An aspartate on a helix of the target, a DUF7344 domain-containing protein from Halobacteria, lay where two loops of a nanobody met: CDR1 offered it a salt bridge and CDR3 offered hydrogen bonds. All structures here were computed rather than measured, and every effect on binding was a judgment drawn from how a prediction model rated the interface.

Target sequence: MVGPQEADETANTVFEILSHQRRRYALECLREYENPLPLADLADEVAVREYDASLPEISAETVKRVYLSLYHTHVPKLAAAEYVRYSQDRDTVTLRVHSEQAEHLRAQLESSRPVTN

Starting nanobody: QVQLVESGGGLVQAGGSLRLSCAASGRTDSTRSMGWFRQAQGKEREFVATINFVSDKTYYTNSVKGRFTISRDDATNTVYLQMNSLKPEDTAIYYCAAALRSGLNLYDYPEAYDYWGQGTQVTVSS

Co-folded model of the target and the binder:
Amino acid sequence: MVGPQEADETANTVFEILSHQRRRYALECLREYENPLPLADLADEVAVREYDASLPEISAETVKRVYLSLYHTHVPKLAAAEYVRYSQDRDTVTLRVHSEQAEHLRAQLESSRPVTN
Amino acid sequence: QVQLVESGGGLVQAGGSLRLSCAASGRTDSTRSMGWFRQAQGKEREFVATINFVSDKTYYTNSVKGRFTISRDDATNTVYLQMNSLKPEDTAIYYCAAALRSGLNLYDYPEAYDYWGQGTQVTVSS
Repeated sequence: MVGPQEADETANTVFEILSHQRRRYALECLREYENPLPLADLADEVAVREYDASLPEISAETVKRVYLSLYHTHVPKLAAAEYVRYSQDRDTVTLRVHSEQAEHLRAQLESSRPVTN
Repeated sequence: QVQLVESGGGLVQAGGSLRLSCAASGRTDSTRSMGWFRQAQGKEREFVATINFVSDKTYYTNSVKGRFTISRDDATNTVYLQMNSLKPEDTAIYYCAAALRSGLNLYDYPEAYDYWGQGTQVTVSS
């Protein structure tokens, strides 16, 4: 049982994690596909959502920029918050499926999603 | 549309080396990976190696690790397979393949690849 201050810090951490669209898309993709998921595949799927386009319409250079952002910024933030695990050897990302964190993440993603479109 | 043309095959003695080339042309800017498969007479097409253009990671089937090296020249849209220490069991038609996606952990399956070359024969004599 966490105290009121720790509950506030947990809520602030979740809000900070979900404040960036790329992190939201990454978490959505990790829920949709079997894990471990290669980071390059995650970058493809995030780019599809960000550009609202099919993969053939998105250049590899554009996806590489998404990949680098995930690698250097977003995956580290998600891993530090214990929402994902990153394997350096395999270059893969795994959604952490602990019951409490998974349920909290699911609820926050649903409350953060646009109602339409 | 992407077109792939392999070259560099031929006859070589066991222990020798060959370098295969795969020149890609057409609309290549959205290609996520390119790789090599091979098909020996009477056998299924099997994965050899692939390189992912987004992560720069390379992957190899176990039987060629340490002997074959896949590489890429961005300037010429060409992917190479350097084959060293060749064995008679490496004899096959080698196909270049290109994918518009990273394969979702399926990079060693032919179904993950959208475009294919016509193949180049490699024959390794004892």

Residues are numbered sequentially along each chain, not by an antibody scheme. The aspartate was target D44, held by binder R32 and S102. Nearby, target D41 bonded to the backbone of binder residues 103 to 105, while CDR2 lay against a helix bearing target V63, K64 and Y67. Each step mutated the best design so far, called the parent, and was compared with it. All mutations were in the binder.

Step 1, S102R/N105L in CDR3, scored below the parent. S102 had rested on target A40 and D41 and hydrogen-bonded to D44, while N105 had bonded to the backbone of target P36 and touched P38. Leucine cannot form a side-chain hydrogen bond, and arginine needs far more room than serine. The variant could not be placed reliably, however, and either mutation may have been responsible.

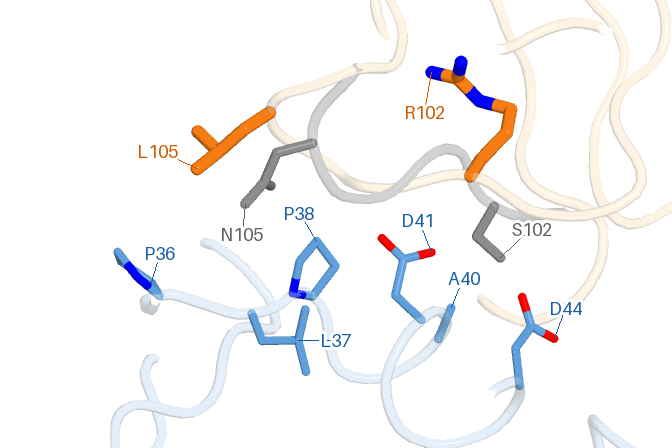
S102R/N105L near target P36, P38, A40, D41 and D44, with old side chains in gray, new ones in orange and target residues in blue. Here and below, any dashes link polar atoms that lie close in one sampled model; the text goes by what most predictions agree on, which may be fewer bonds.

Step 2 made F53L in CDR2, and the variant was predicted to bind more weakly. F53 had only grazed target K64, and the new pose was uncertain, so direct contacts explained little. The aromatic ring may have supported the shape of its own loop.

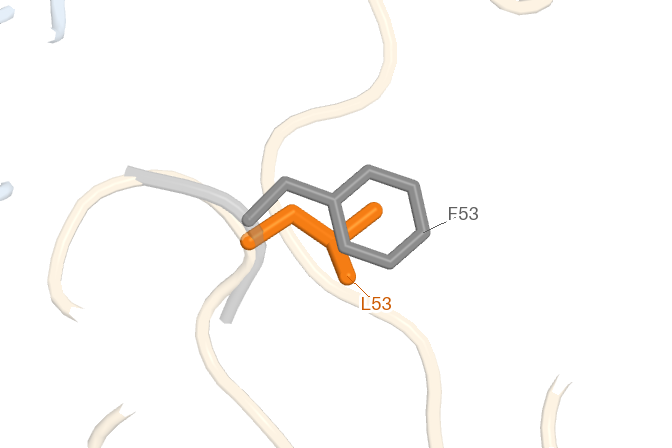
F53L, with no target residue close enough to be drawn.

With S30L/R101H, step 3 gave what was expected to be a weaker binder. In CDR1, S30 had sat against target P56 and hydrogen-bonded to its backbone. In CDR3, R101 had brushed target D44, E45 and L55. Losing the hydroxyl, or a positive charge beside acidic residues, could have mattered, but no dependable pose emerged to distinguish these possibilities.

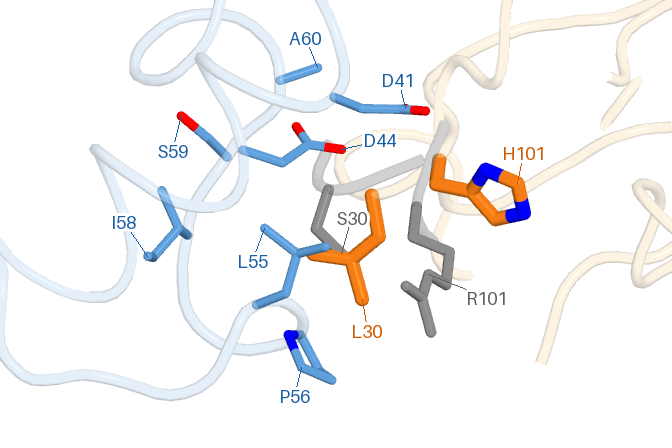
S30L/R101H with target D41, D44, L55, P56 and I58.

Step 4 tested S102R alone, which scored below the parent. The serine's close fit against target A40, D41 and D44 gave way to an uncertain pose. Arginine might seem a natural partner for aspartates, but here its bulk probably outweighed its complementary charge.

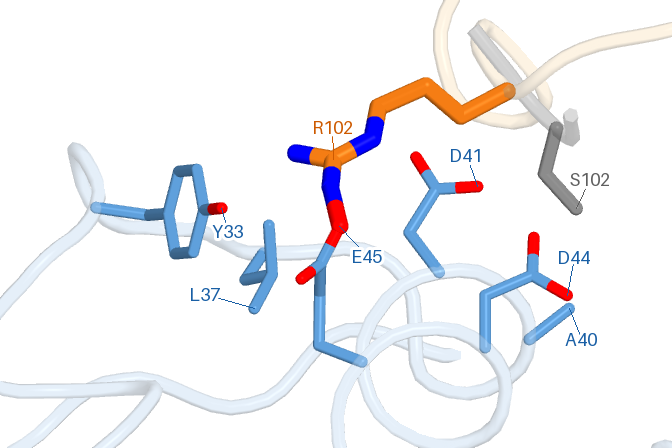
S102R among target A40, D41, D44 and E45.

The mutations of step 5, R32K/S102G, were predicted to weaken binding greatly. R32 had paired with target D44, leaned on V63 and bonded to the backbone of L55 and I58. Lysine retains the charge but lacks the branched guanidinium group that can serve several acceptors at once, and glycine removed the hydroxyl that had also bound D44. Both partners of that aspartate thus changed together, and the complex could no longer be modelled with confidence.

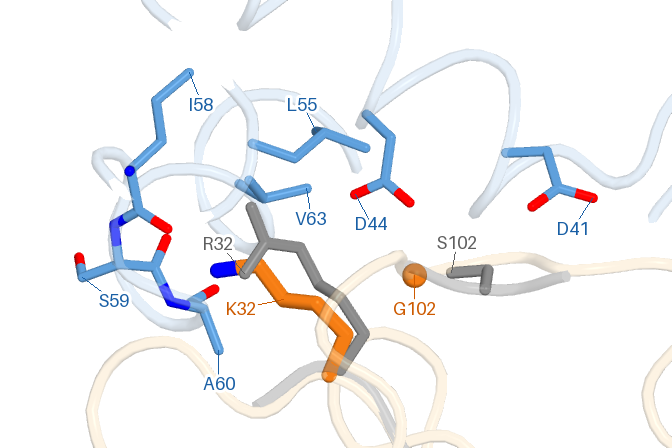
R32K/S102G laid onto the parent's pose, with target D41, D44, L55, I58 and V63.

Step 6, R27H/L104H, scored about level with the parent, which was retained. Position 27 in CDR1 had no lasting target contact with either side chain. L104 had lain against target Y33 and D41, with a backbone bond to D41, whereas histidine only skimmed P38 and D41. Binder S102 also lost its packing against D41. The contacts did not explain why these losses cost so little.

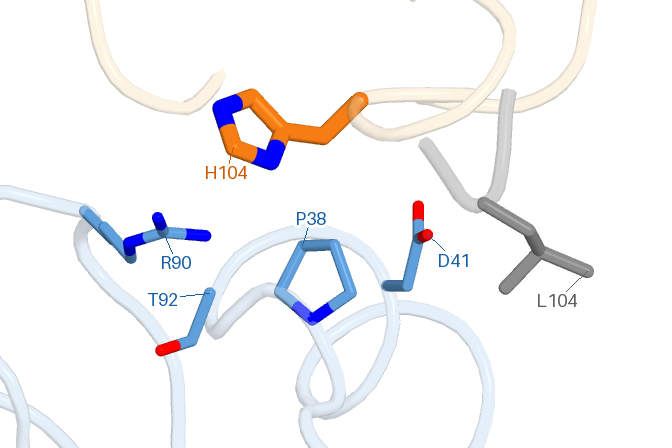
L104H, with the parent laid onto the new pose, beside target P38, D41, R90 and T92.

Step 7 introduced S55V/N105R, which was predicted to bind more tightly and became the parent. Position 55 in CDR2 stayed against target Y67, now presenting a nonpolar surface to the ring. R105 kept the asparagine's contacts with target P36, P38 and D41, and reached further to touch E34 and bond to its backbone. Some packing was lost, between binder V54, K57 and S102 and target A40, D91 and D41, respectively. Either mutation could have supplied the gain.

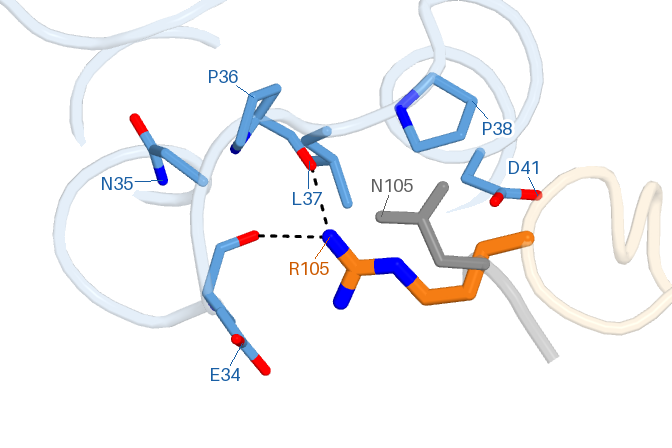
N105R alongside target E34, N35, P36, L37, P38 and D41.

In step 8, T31D/V55T was expected to be a weaker binder than this new parent. Position 31 in CDR1 remained at the fringe of target A60, and threonine still met Y67. Elsewhere, binder R32 gained contact with target L55 and R101 a salt bridge to D41, while binder L100 left target P56 and R105 lost its bond to P36. A hydroxyl may have suited the ring less than valine's methyl, or the added negative charge may have been unwelcome at an acidic site.

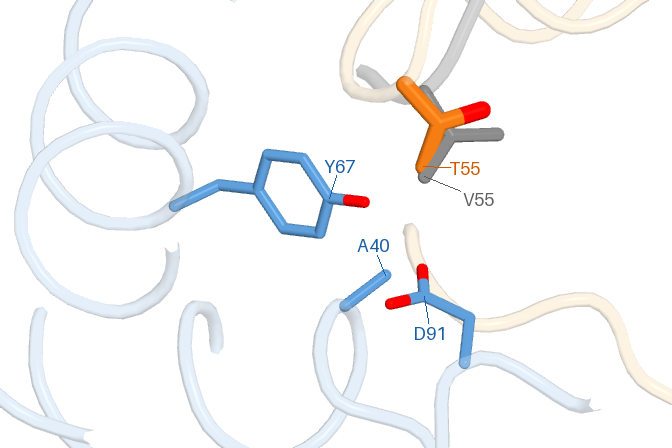
V55T with target A40, Y67 and D91.

Step 9, V55G, scored far below the parent. Glycine removed the side chain that had covered target Y67, and no reliable pose remained. This single mutation showed that the prediction was sensitive to position 55, probably through packing on the ring, although extra flexibility in CDR2 may have contributed.

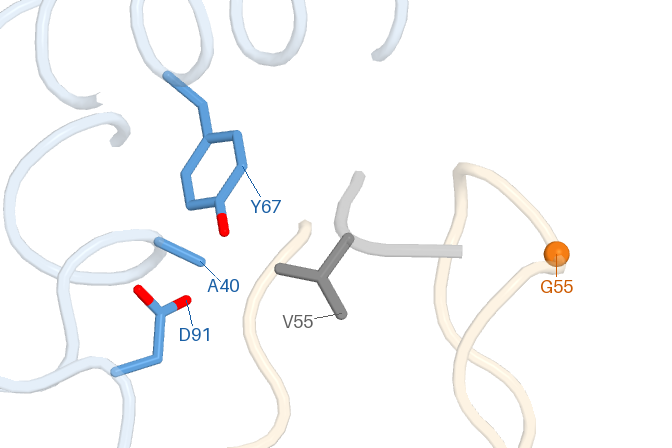
V55G laid onto the parent's pose, near target A40, Y67 and D91.

Step 10 combined V54I and L100V, giving a predicted stronger binder that was carried forward. V54 had touched target V63 and Y67; isoleucine, one carbon larger, also reached A40, A60 and K64. In CDR3, shortening L100 reduced its packing on target P56 to a light touch on L55 and P56, and binder R105 lost its bond to target P36. Fuller packing against the helix seemed the likelier benefit, but the two mutations were not separated.

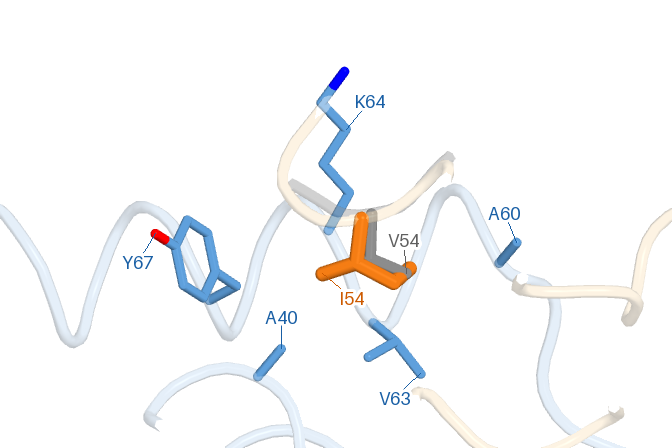
V54I among target A40, A60, V63, K64 and Y67.

After R27N/I54W in step 11, the nanobody was predicted to bind much more weakly. In this parent R27 bonded to the backbone of target P56, whereas asparagine found no stable partner. Tryptophan kept target V63, K64 and Y67 but lost A40 and A60, and the binder shifted. New contacts formed with target Y67, Y71 and Q88, while binder D29 lost its bond to target A60, S30 its packing on P56, and R32 its bond to I58. The large indole may have levered CDR1 out of place, though the loss of R27 could also have loosened it.

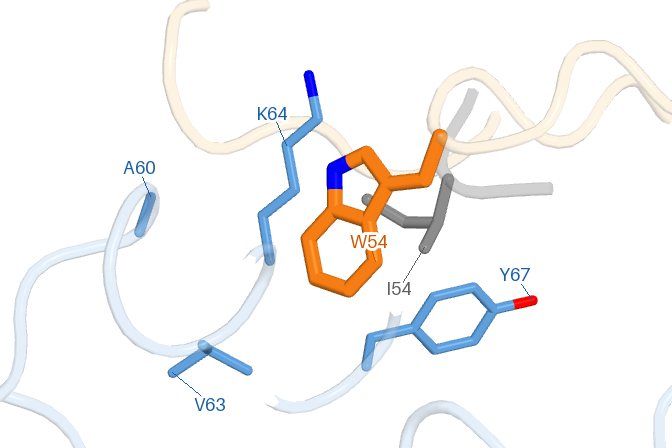
I54W, with the parent laid onto the new pose, beside target A60, V63, K64 and Y67.

Step 12, F53L/S102Q, scored far below the parent. F53 had again been only marginally in touch with target K64, while S102 had hydrogen-bonded to A40 and D44. The variant's placement was too uncertain to interpret. Since F53L had been unfavorable alone, the decline could not be assigned to glutamine, although it may have been too long for the space.

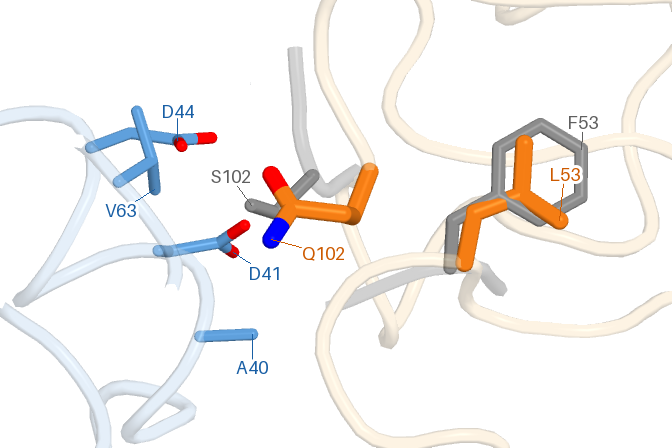
F53L/S102Q with target A40, D41, D44 and V63.

Step 13 made the single mutation S102N, which was predicted to bind more tightly and was kept. Asparagine preserved the hydrogen bonds to target D44 and the A40 backbone, and extended the packing from A40 to D41 and D44. Binder S30 gained a bond to the backbone of target I58 and R105 recovered its bond to P36, although binder R32 and L104 drew away from target A60 and A40, respectively. The short amide apparently filled the space better than serine, without the crowding suspected for longer side chains.

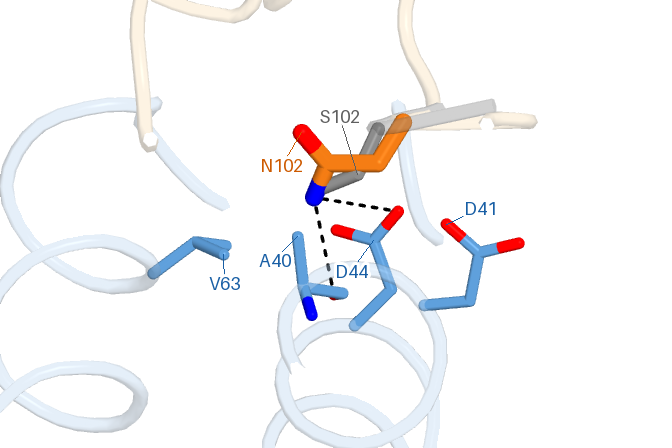
S102N beside target A40, D41, D44 and V63.

V100E, in step 14, was expected to be a much weaker binder. The valine had by now settled against target P56, but glutamate made no persistent contact. Binder S30 and R32 also lost their bonds to the backbone of target I58 and L55, respectively. A carboxylate probably suited neither the nonpolar proline nor its acidic surroundings, and the disturbance seemed to spread to CDR1.

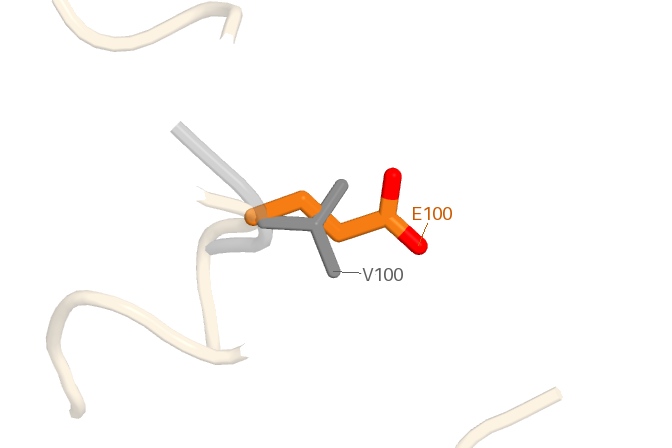
V100E, with the parent laid onto the new pose and no target residue near enough to be drawn.

Step 15, I54V/N102S, restored two starting residues and scored below the parent. Valine gave up target A60 and K64, and serine kept its hydrogen bonds but no longer packed against D41 and D44. Gains elsewhere, including a salt bridge from binder R105 to target E34, came with lost contacts to target P36, L55 and I58. The result agreed with step 13 and suggested that close packing mattered even where a residue's hydrogen bonds were preserved.

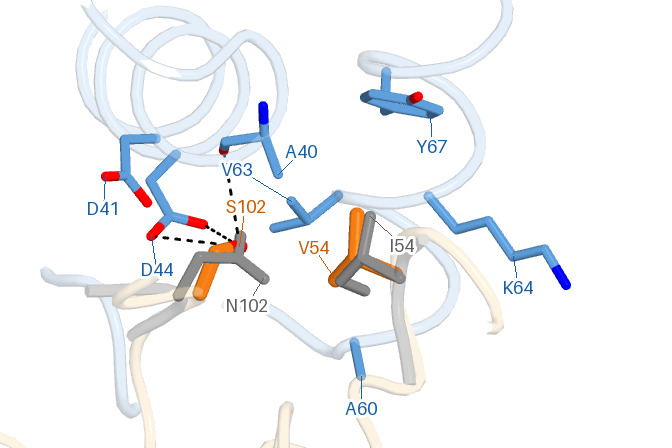
I54V/N102S with target A40, D41, D44, A60, V63, K64 and Y67.

The best design was therefore that of step 13, carrying V54I/S55V/L100V/S102N/N105R. It was predicted to bind far more tightly than the starting nanobody, with a confidently modelled interface.

Final nanobody: QVQLVESGGGLVQAGGSLRLSCAASGRTDSTRSMGWFRQAQGKEREFVATINFIVDKTYYTNSVKGRFTISRDDATNTVYLQMNSLKPEDTAIYYCAAAVRNGLRLYDYPEAYDYWGQGTQVTVSS

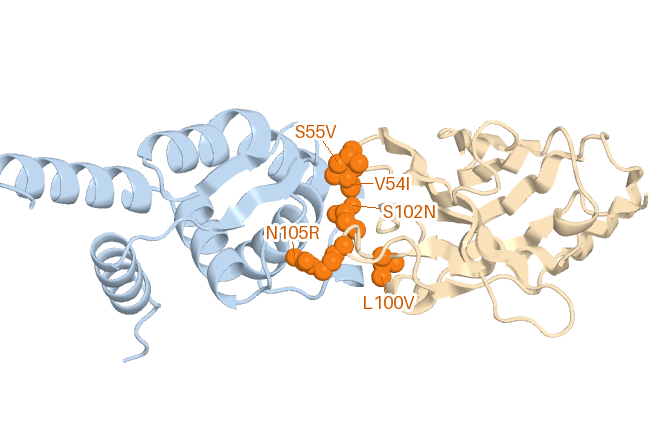
The final complex, with the target in pale blue, the binder in pale orange and the side chains that differ from the start as orange spheres.

Against the target's acidic helix, the predictions favored closely fitted hydrogen bonding. Target D44 was best served by binder R32 and a compact polar residue at 102, preferably asparagine, and target D41 by the backbone of binder residues 103 to 105. On either side, the binder gripped exposed target backbone: D29, S30 and R32 along the stretch from L55 to A60, and R105 at E34 and P36. Against the helix bearing target Y67, the preference was for medium-sized, branched nonpolar side chains, as in binder I54 and V55, with D56 pairing with target K64. Binder position 100 suited a nonpolar residue facing target P56, and F53 was worth keeping despite its slight contact.

The predictions disfavored arginine at 102, glycine at 55, glutamate at 100 and leucine at 53. Less certainly, because the evidence came from paired mutations, they also argued against a bulky aromatic at 54, glutamine or glycine at 102, and replacing the hydrogen-bonding side chains of S30 and R32.